# Binding a DUF2969 protein along a strand and a helix

A glutamate stands on a helix of our target, with an alanine, an asparagine and an arginine from the starting binder gathered around it. Beside that helix runs an exposed β-strand edge. The target is a DUF2969 family protein from Lactobacillaceae, possibly one domain of it, and the binder is a 76-residue miniprotein.

Here is the target: MAKKEKTIAVSVKDIDRAGQLVEQILIQDRVIGEVVADGTKFKAQLMGSDQIFIVRSQEEGLETILAQYHLHQG

And here is the starting design: SESEYTVYTDEFIRALERERGASEKELREKEREFVERQVKMANKMPMPPRERKKRIRVIRRVFRALVNIFLRLRNQ

The predicted pose of the binder on its target:
Amino acid sequence: MAKKEKTIAVSVKDIDRAGQLVEQILIQDRVIGEVVADGTKFKAQLMGSDQIFIVRSQEEGLETILAQYHLHQG
Amino acid sequence: SESEYTVYTDEFIRALERERGASEKELREKEREFVERQVKMANKMPMPPRERKKRIRVIRRVFRALVNIFLRLRNQ
Repeated sequence: MAKKEKTIAVSVKDIDRAGQLVEQILIQDRVIGEVVADGTKFKAQLMGSDQIFIVRSQEEGLETILAQYHLHQG
Repeated sequence: SESEYTVYTDEFIRALERERGASEKELREKEREFVERQVKMANKMPMPPRERKKRIRVIRRVFRALVNIFLRLRNQ
């Protein structure tokens, strides 16, 4: 039995934006945030928000975006 | 050079919800079990080694993040 309606899909998509590495975070095929390299650190930002979180790694960025997304659903 | 890696999380999220009273150690063990299962499946798929490594990295990152978030929210 297919359970696609109950499946929560989290995707990570790497893109090159004018020579800058951008990691997009998607839920159900919609981009919910991005992690963009910024010197030795990263900027994490939800789509539709001007709030930027400075994080130390892509791992921290993914966690930040998912946590912020979950809170706003909440 | 665009790559996309998808992780299906609903079974794991439901498992975390059933384990509301579990210790952090028990939750990390659950994380490991789910990650190992997903990695085993990825290792069986025909794909270039670099793509497999990236997929495995994404699997580990997503499940780790979910446990961290769950633990943070449980303390609120």

None of these binders has been made or assayed, so every structure and outcome is a prediction.

The binder's strand pairs with the target's Ile8, Val10, Val12 and Asp14 through backbone hydrogen bonds. Its third helix lies against the target's helix, home of that glutamate, Glu63. Each trial mutates the parent sequence, meaning the best design so far, and is compared with it.

## The third helix and the paired strand

Our first trial is N68F, and by the model it is far less likely to bind. The binder's Asn68 packs against the target's Glu63 and hydrogen-bonds to it. Phenylalanine has no side-chain donor and finds no steady contact, while the binder's Arg61 loses its bond to the target's Gln58 backbone. This spot seems to suit a polar group, and we keep the parent.

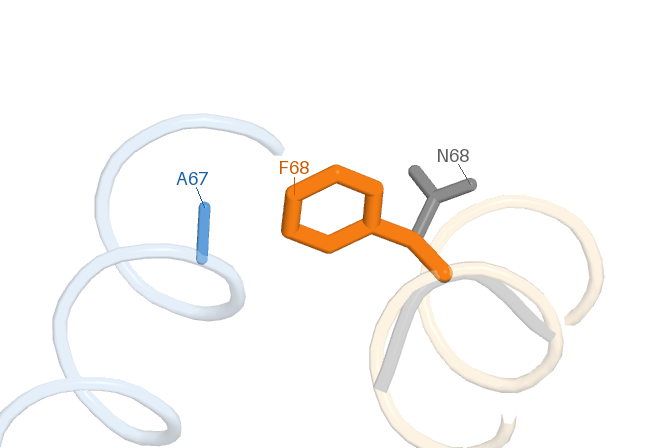
N68F near the target's Ala67, with the old binder laid onto the new pose, the old side chain gray, the new one orange and target residues blue. Throughout, dashed lines are the polar contacts of just the one model drawn; the discussion ignores those that don't recur across predictions.

Next, E2L/T6L is computed to be strongly unfavorable. Leu2 still touches the target's Ile15 but gives up the glutamate's salt bridge to Lys13. On the binder's strand, Leu6 merely packs against the target's Ser11, where threonine offered a hydrogen bond, although the binder's Glu4 picks one up. Two polar side chains go together, so we cannot divide the blame.

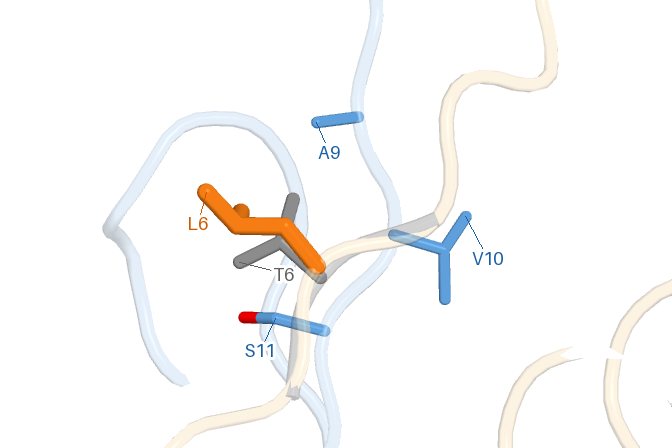
T6L beside the target's Ala9, Val10 and Ser11.

With E2D/I69L, the model finds binding much less likely. The shorter Asp2 loses the target's Lys13 and Ile15 and only grazes Asp14. On the third helix, Leu69 meets the target's Leu66 and Ala67 just as isoleucine does. The visible loss is at position 2, but leucine's different shape could matter too.

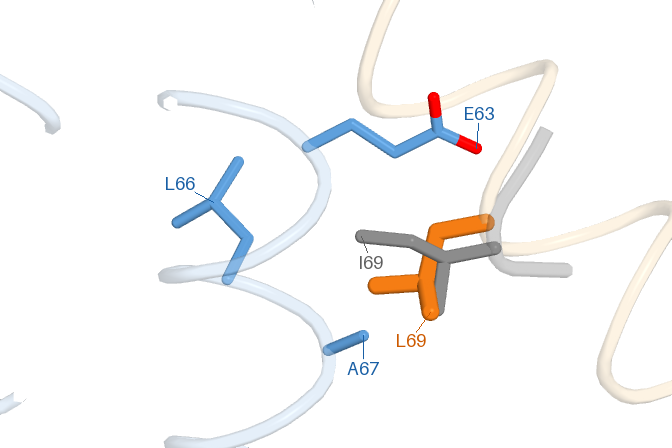
I69L with the target's Glu63, Leu66 and Ala67.

V62M is computed to be highly unfavorable. The binder's Val62 rests on the target's Val10, and with methionine there the model cannot settle on a placement for the binder. Both side chains are hydrophobic, so the longer one may simply lack room. The starting design remains our parent.

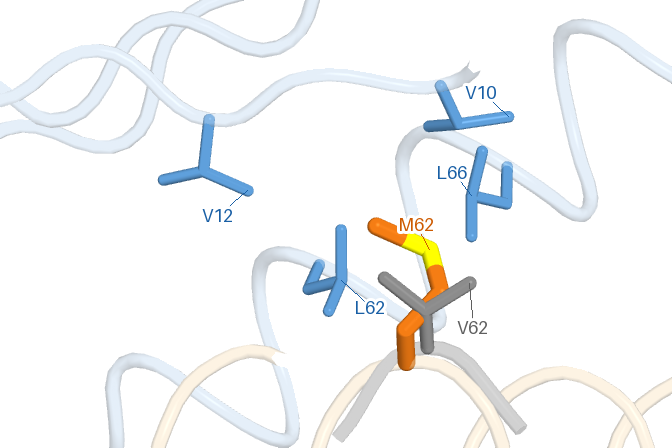
V62M among the target's Val10, Val12, Leu62 and Leu66.

## Along the strand and across to the acidic patch

Y5Q/V67A makes the design more likely to bind, by the model, and becomes the parent sequence. Position 5 on the binder's strand keeps its backbone hydrogen bond with the target's Val12. Position 67, on the third helix, has no steady target contact as either valine or alanine. The contacts do not explain the gain.

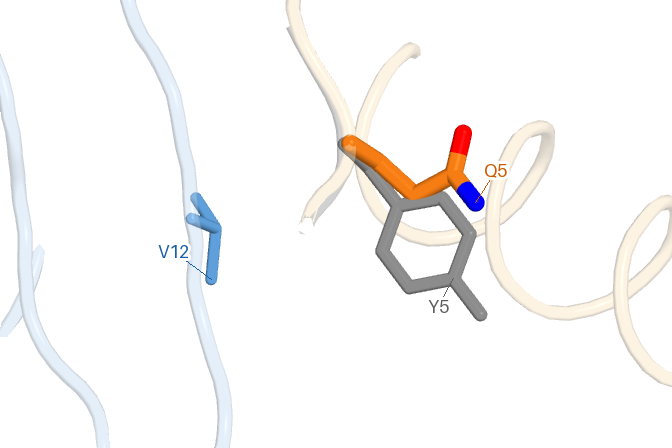
Y5Q opposite the target's Val12.

Now Q5Y restores the tyrosine while keeping Ala67, and the computed effect is unfavorable. The backbone bond to the target's Val12 is again unchanged. This trial isolates position 5: with Ala67 present, glutamine is preferred, perhaps because a flexible polar chain is easier to accommodate than a ring. Gln5 stays, and Ala67's own contribution remains unknown.

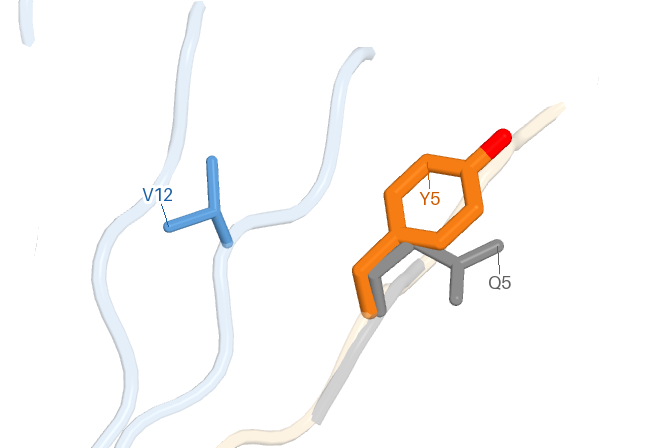
Q5Y across from the target's Val12.

For T6W/V62M, binding is far less likely by the model. No reliable pose emerges to replace the one in which the binder's Thr6 bonds to Ser11 and its Val62 packs on Val10. Methionine has already had this effect alone, so we learn little about tryptophan.

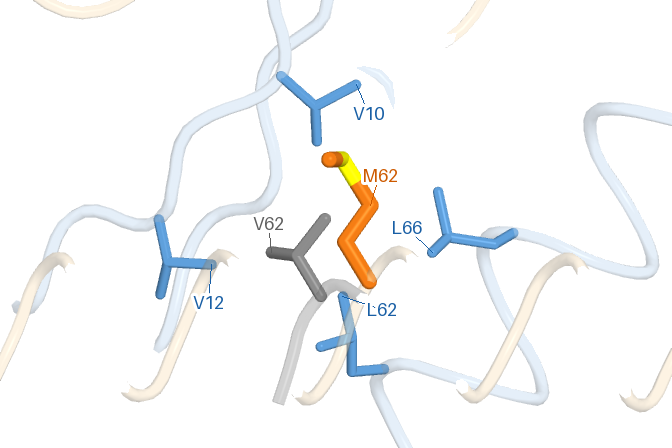
V62M, from T6W/V62M, near the target's Val10, Val12, Leu62 and Leu66.

R61K/R72I, both on the third helix, is computed to be very unfavorable. Lys61 keeps the salt bridge to the target's Glu23 and the packing on Gln58, Glu59 and Leu62, but loses the hydrogen bond to the Gln58 backbone. Arginine's broad guanidinium group can serve several acceptors more readily than lysine's single amine. Meanwhile, Ile72 gives up the salt bridge to the target's Glu63 and scarcely reaches it. Either loss could matter, and we keep both arginines.

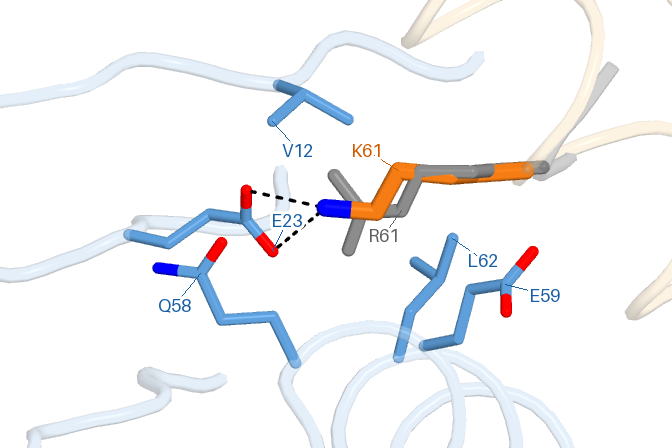
R61K with the target's Val12, Glu23, Gln58, Glu59 and Leu62.

## The first helix and the target's N-terminal loop

D10T leaves the design about as likely to bind, by the model. At the start of the binder's first helix, Asp10 leans on the target's Thr7, whereas threonine hydrogen-bonds to the Ile8 backbone. That looks like an even trade, and the parent stands.

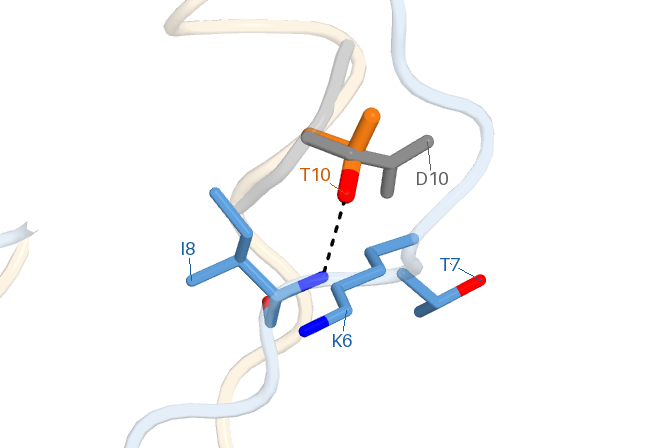
D10T alongside the target's Lys6, Thr7 and Ile8.

R14Q is computed to be roughly neutral. The binder's Arg14 only brushes the target's Glu5, and glutamine makes no lasting contact. Elsewhere, the binder's Arg57 gains a salt bridge to Glu23, while its Glu2 loses the one to Lys13.

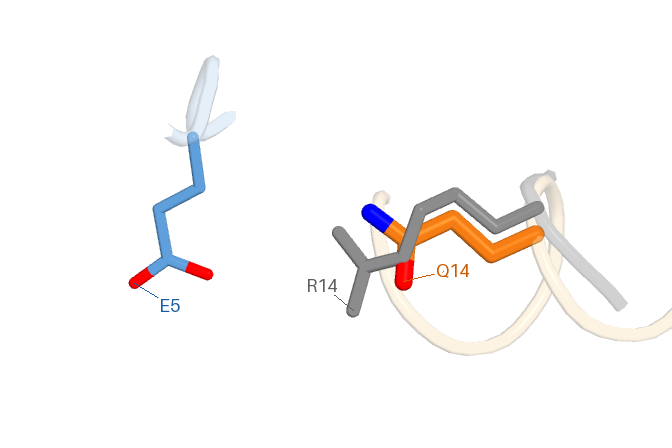
R14Q near the target's Glu5.

Then comes R14K, with no appreciable computed effect. Lysine keeps the positive charge but also loses the faint touch on the target's Glu5. Since neither replacement matters much, position 14 appears peripheral, and we carry neither forward.

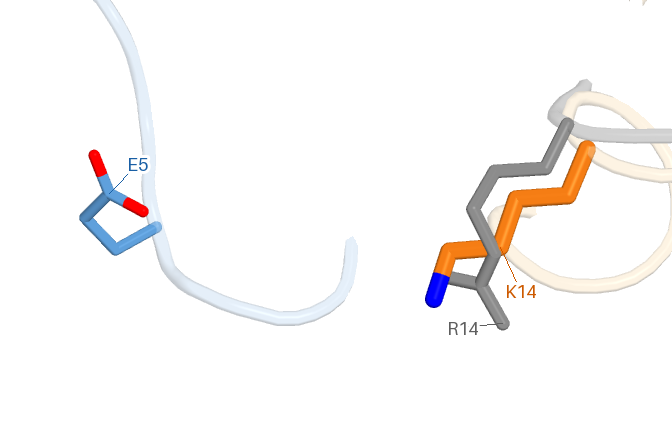
R14K and the target's Glu5.

## Where strand and helices meet the target

E4V/A65N is much less likely to bind, by the model. In the parent, the binder's Glu4 packs on the target's Ser11 and Lys13, near the like charge of Asp29, and its Ala65 sits against Glu63. Valine removes that like charge, yet the double mutant has no dependable pose. Asparagine may crowd the helix contact, or valine may fit its polar surroundings poorly.

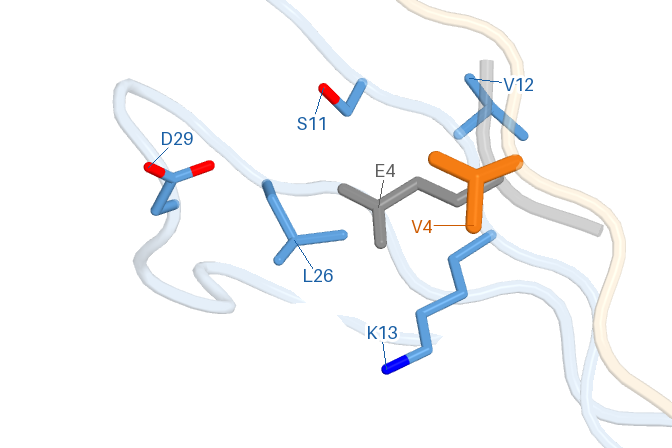
E4V amid the target's Ser11, Val12, Lys13, Leu26 and Asp29.

The computed effect of V58Y/R61H is strongly unfavorable. The binder's Val58 packs on the target's Val12, and tyrosine needs much more space. Histidine is shorter than arginine and mostly uncharged, so it is a poor candidate for bridging to the target's Glu23. The model cannot place this binder with any certainty, which leaves both explanations tentative.

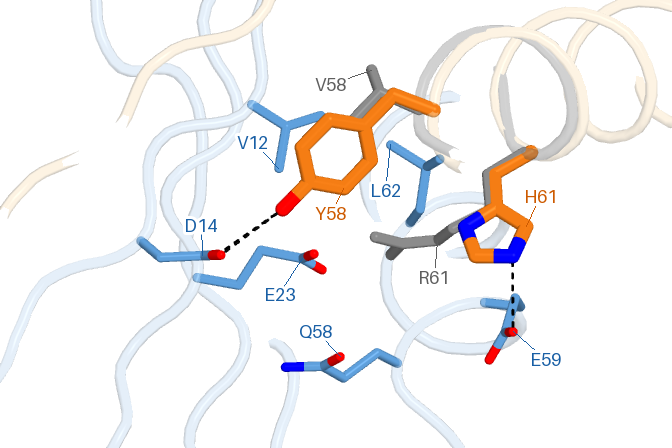
V58Y/R61H with the target's Val12, Asp14, Glu23, Gln58, Glu59 and Leu62.

I13L/R57Y comes out about neutral in the computation. On the first helix, Leu13 packs against the target's Ile8, which isoleucine hardly reaches. On the third, Tyr57 hydrogen-bonds to the target's Glu59, replacing arginine's bond to Gln58. The salt bridge from the binder's Glu2 also lapses. The changes may be minor or may cancel, and the parent is unchanged.

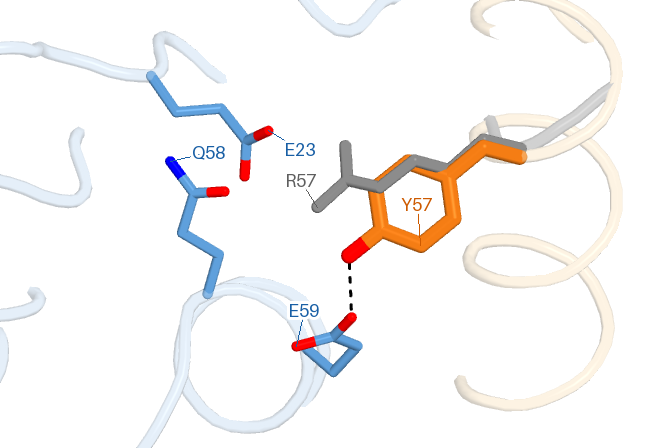
R57Y beside the target's Glu23, Gln58 and Glu59.

T9V is computed to be favorable, and we take it as the new parent sequence. Position 9 lies in the loop just after the binder's strand. Valine keeps the backbone pairing with the target's Ile8 and the packing on Val10, and adds packing on Ile8 itself. Threonine's extra hydrogen bond to the Ile8 backbone disappears, but the binder's Asp10 now makes one. Swapping a hydroxyl for a methyl preserves the shape, and probably suits these two hydrophobic neighbors.

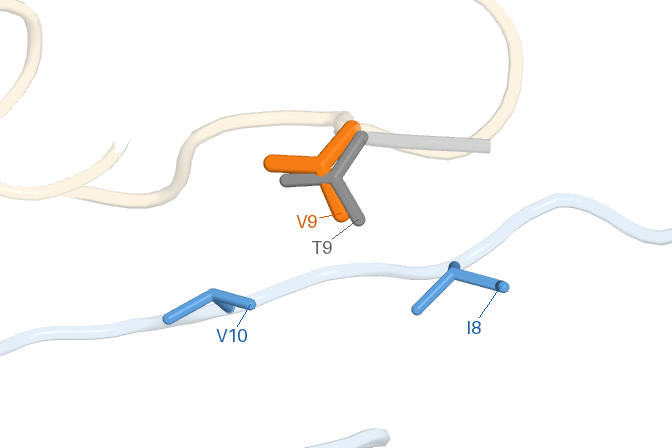
T9V against the target's Ile8 and Val10.

With E4D/I69K, the design is less likely to bind, by the model. The shorter Asp4 loses its hold on the target's Ser11 and Lys13. The binder's Lys69 hydrogen-bonds to the backbone of the target's Leu66 and Tyr69, in place of isoleucine's packing on Glu63, Leu66 and Ala67. The new bonds apparently fail to repay the packing lost at the two sites, so we keep the parent.

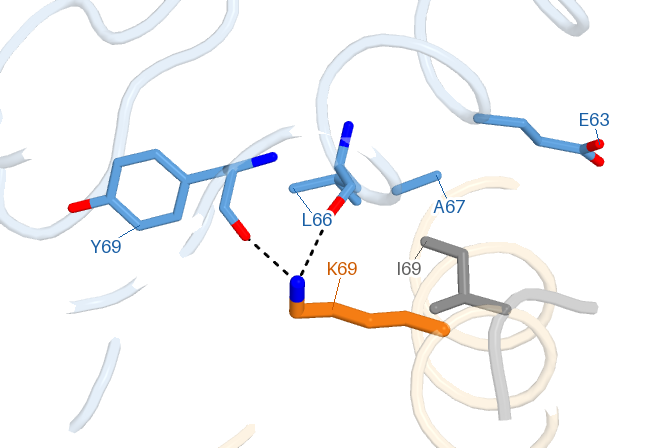
I69K with the target's Glu63, Leu66, Ala67 and Tyr69.

## The interface as a whole

The best design carries Y5Q/T9V/V67A. By the model, it is far more likely to bind than the start, and its interface is predicted with confidence.

Here is its sequence: SESEQTVYVDEFIRALERERGASEKELREKEREFVERQVKMANKMPMPPRERKKRIRVIRRVFRALANIFLRLRNQ

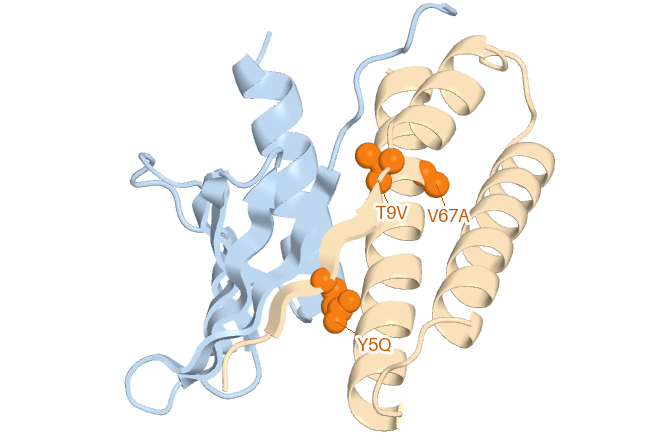
The final complex, with the target pale blue, the binder pale orange and the side chains changed by Y5Q/T9V/V67A as orange spheres.

So what does this target want? The predictions favor a strand paired through binder positions 3, 5, 7 and 9, with glutamine over tyrosine at 5 and valine over threonine at 9. They favor a compact hydrophobic side chain at 62, against the target's Val10, and a hydrogen-bond donor at 68, facing Glu63.

Other preferences rest on paired mutations and are less certain. On the binder, the predictions favor keeping Arg61 and Arg72 for the target's Glu23 and Glu63, Thr6 for its Ser11, and Val58 and Ile69 for its hydrophobic patches. They also favor a small residue at 65 and the reach of glutamate at 2 and 4. Positions 10 and 14 tolerate the replacements tried, as do 13 and 57 together.

The changes to avoid, by the model, are added bulk where the third helix packs closely and hydrophobic replacements for the polar side chains around the target's Glu63.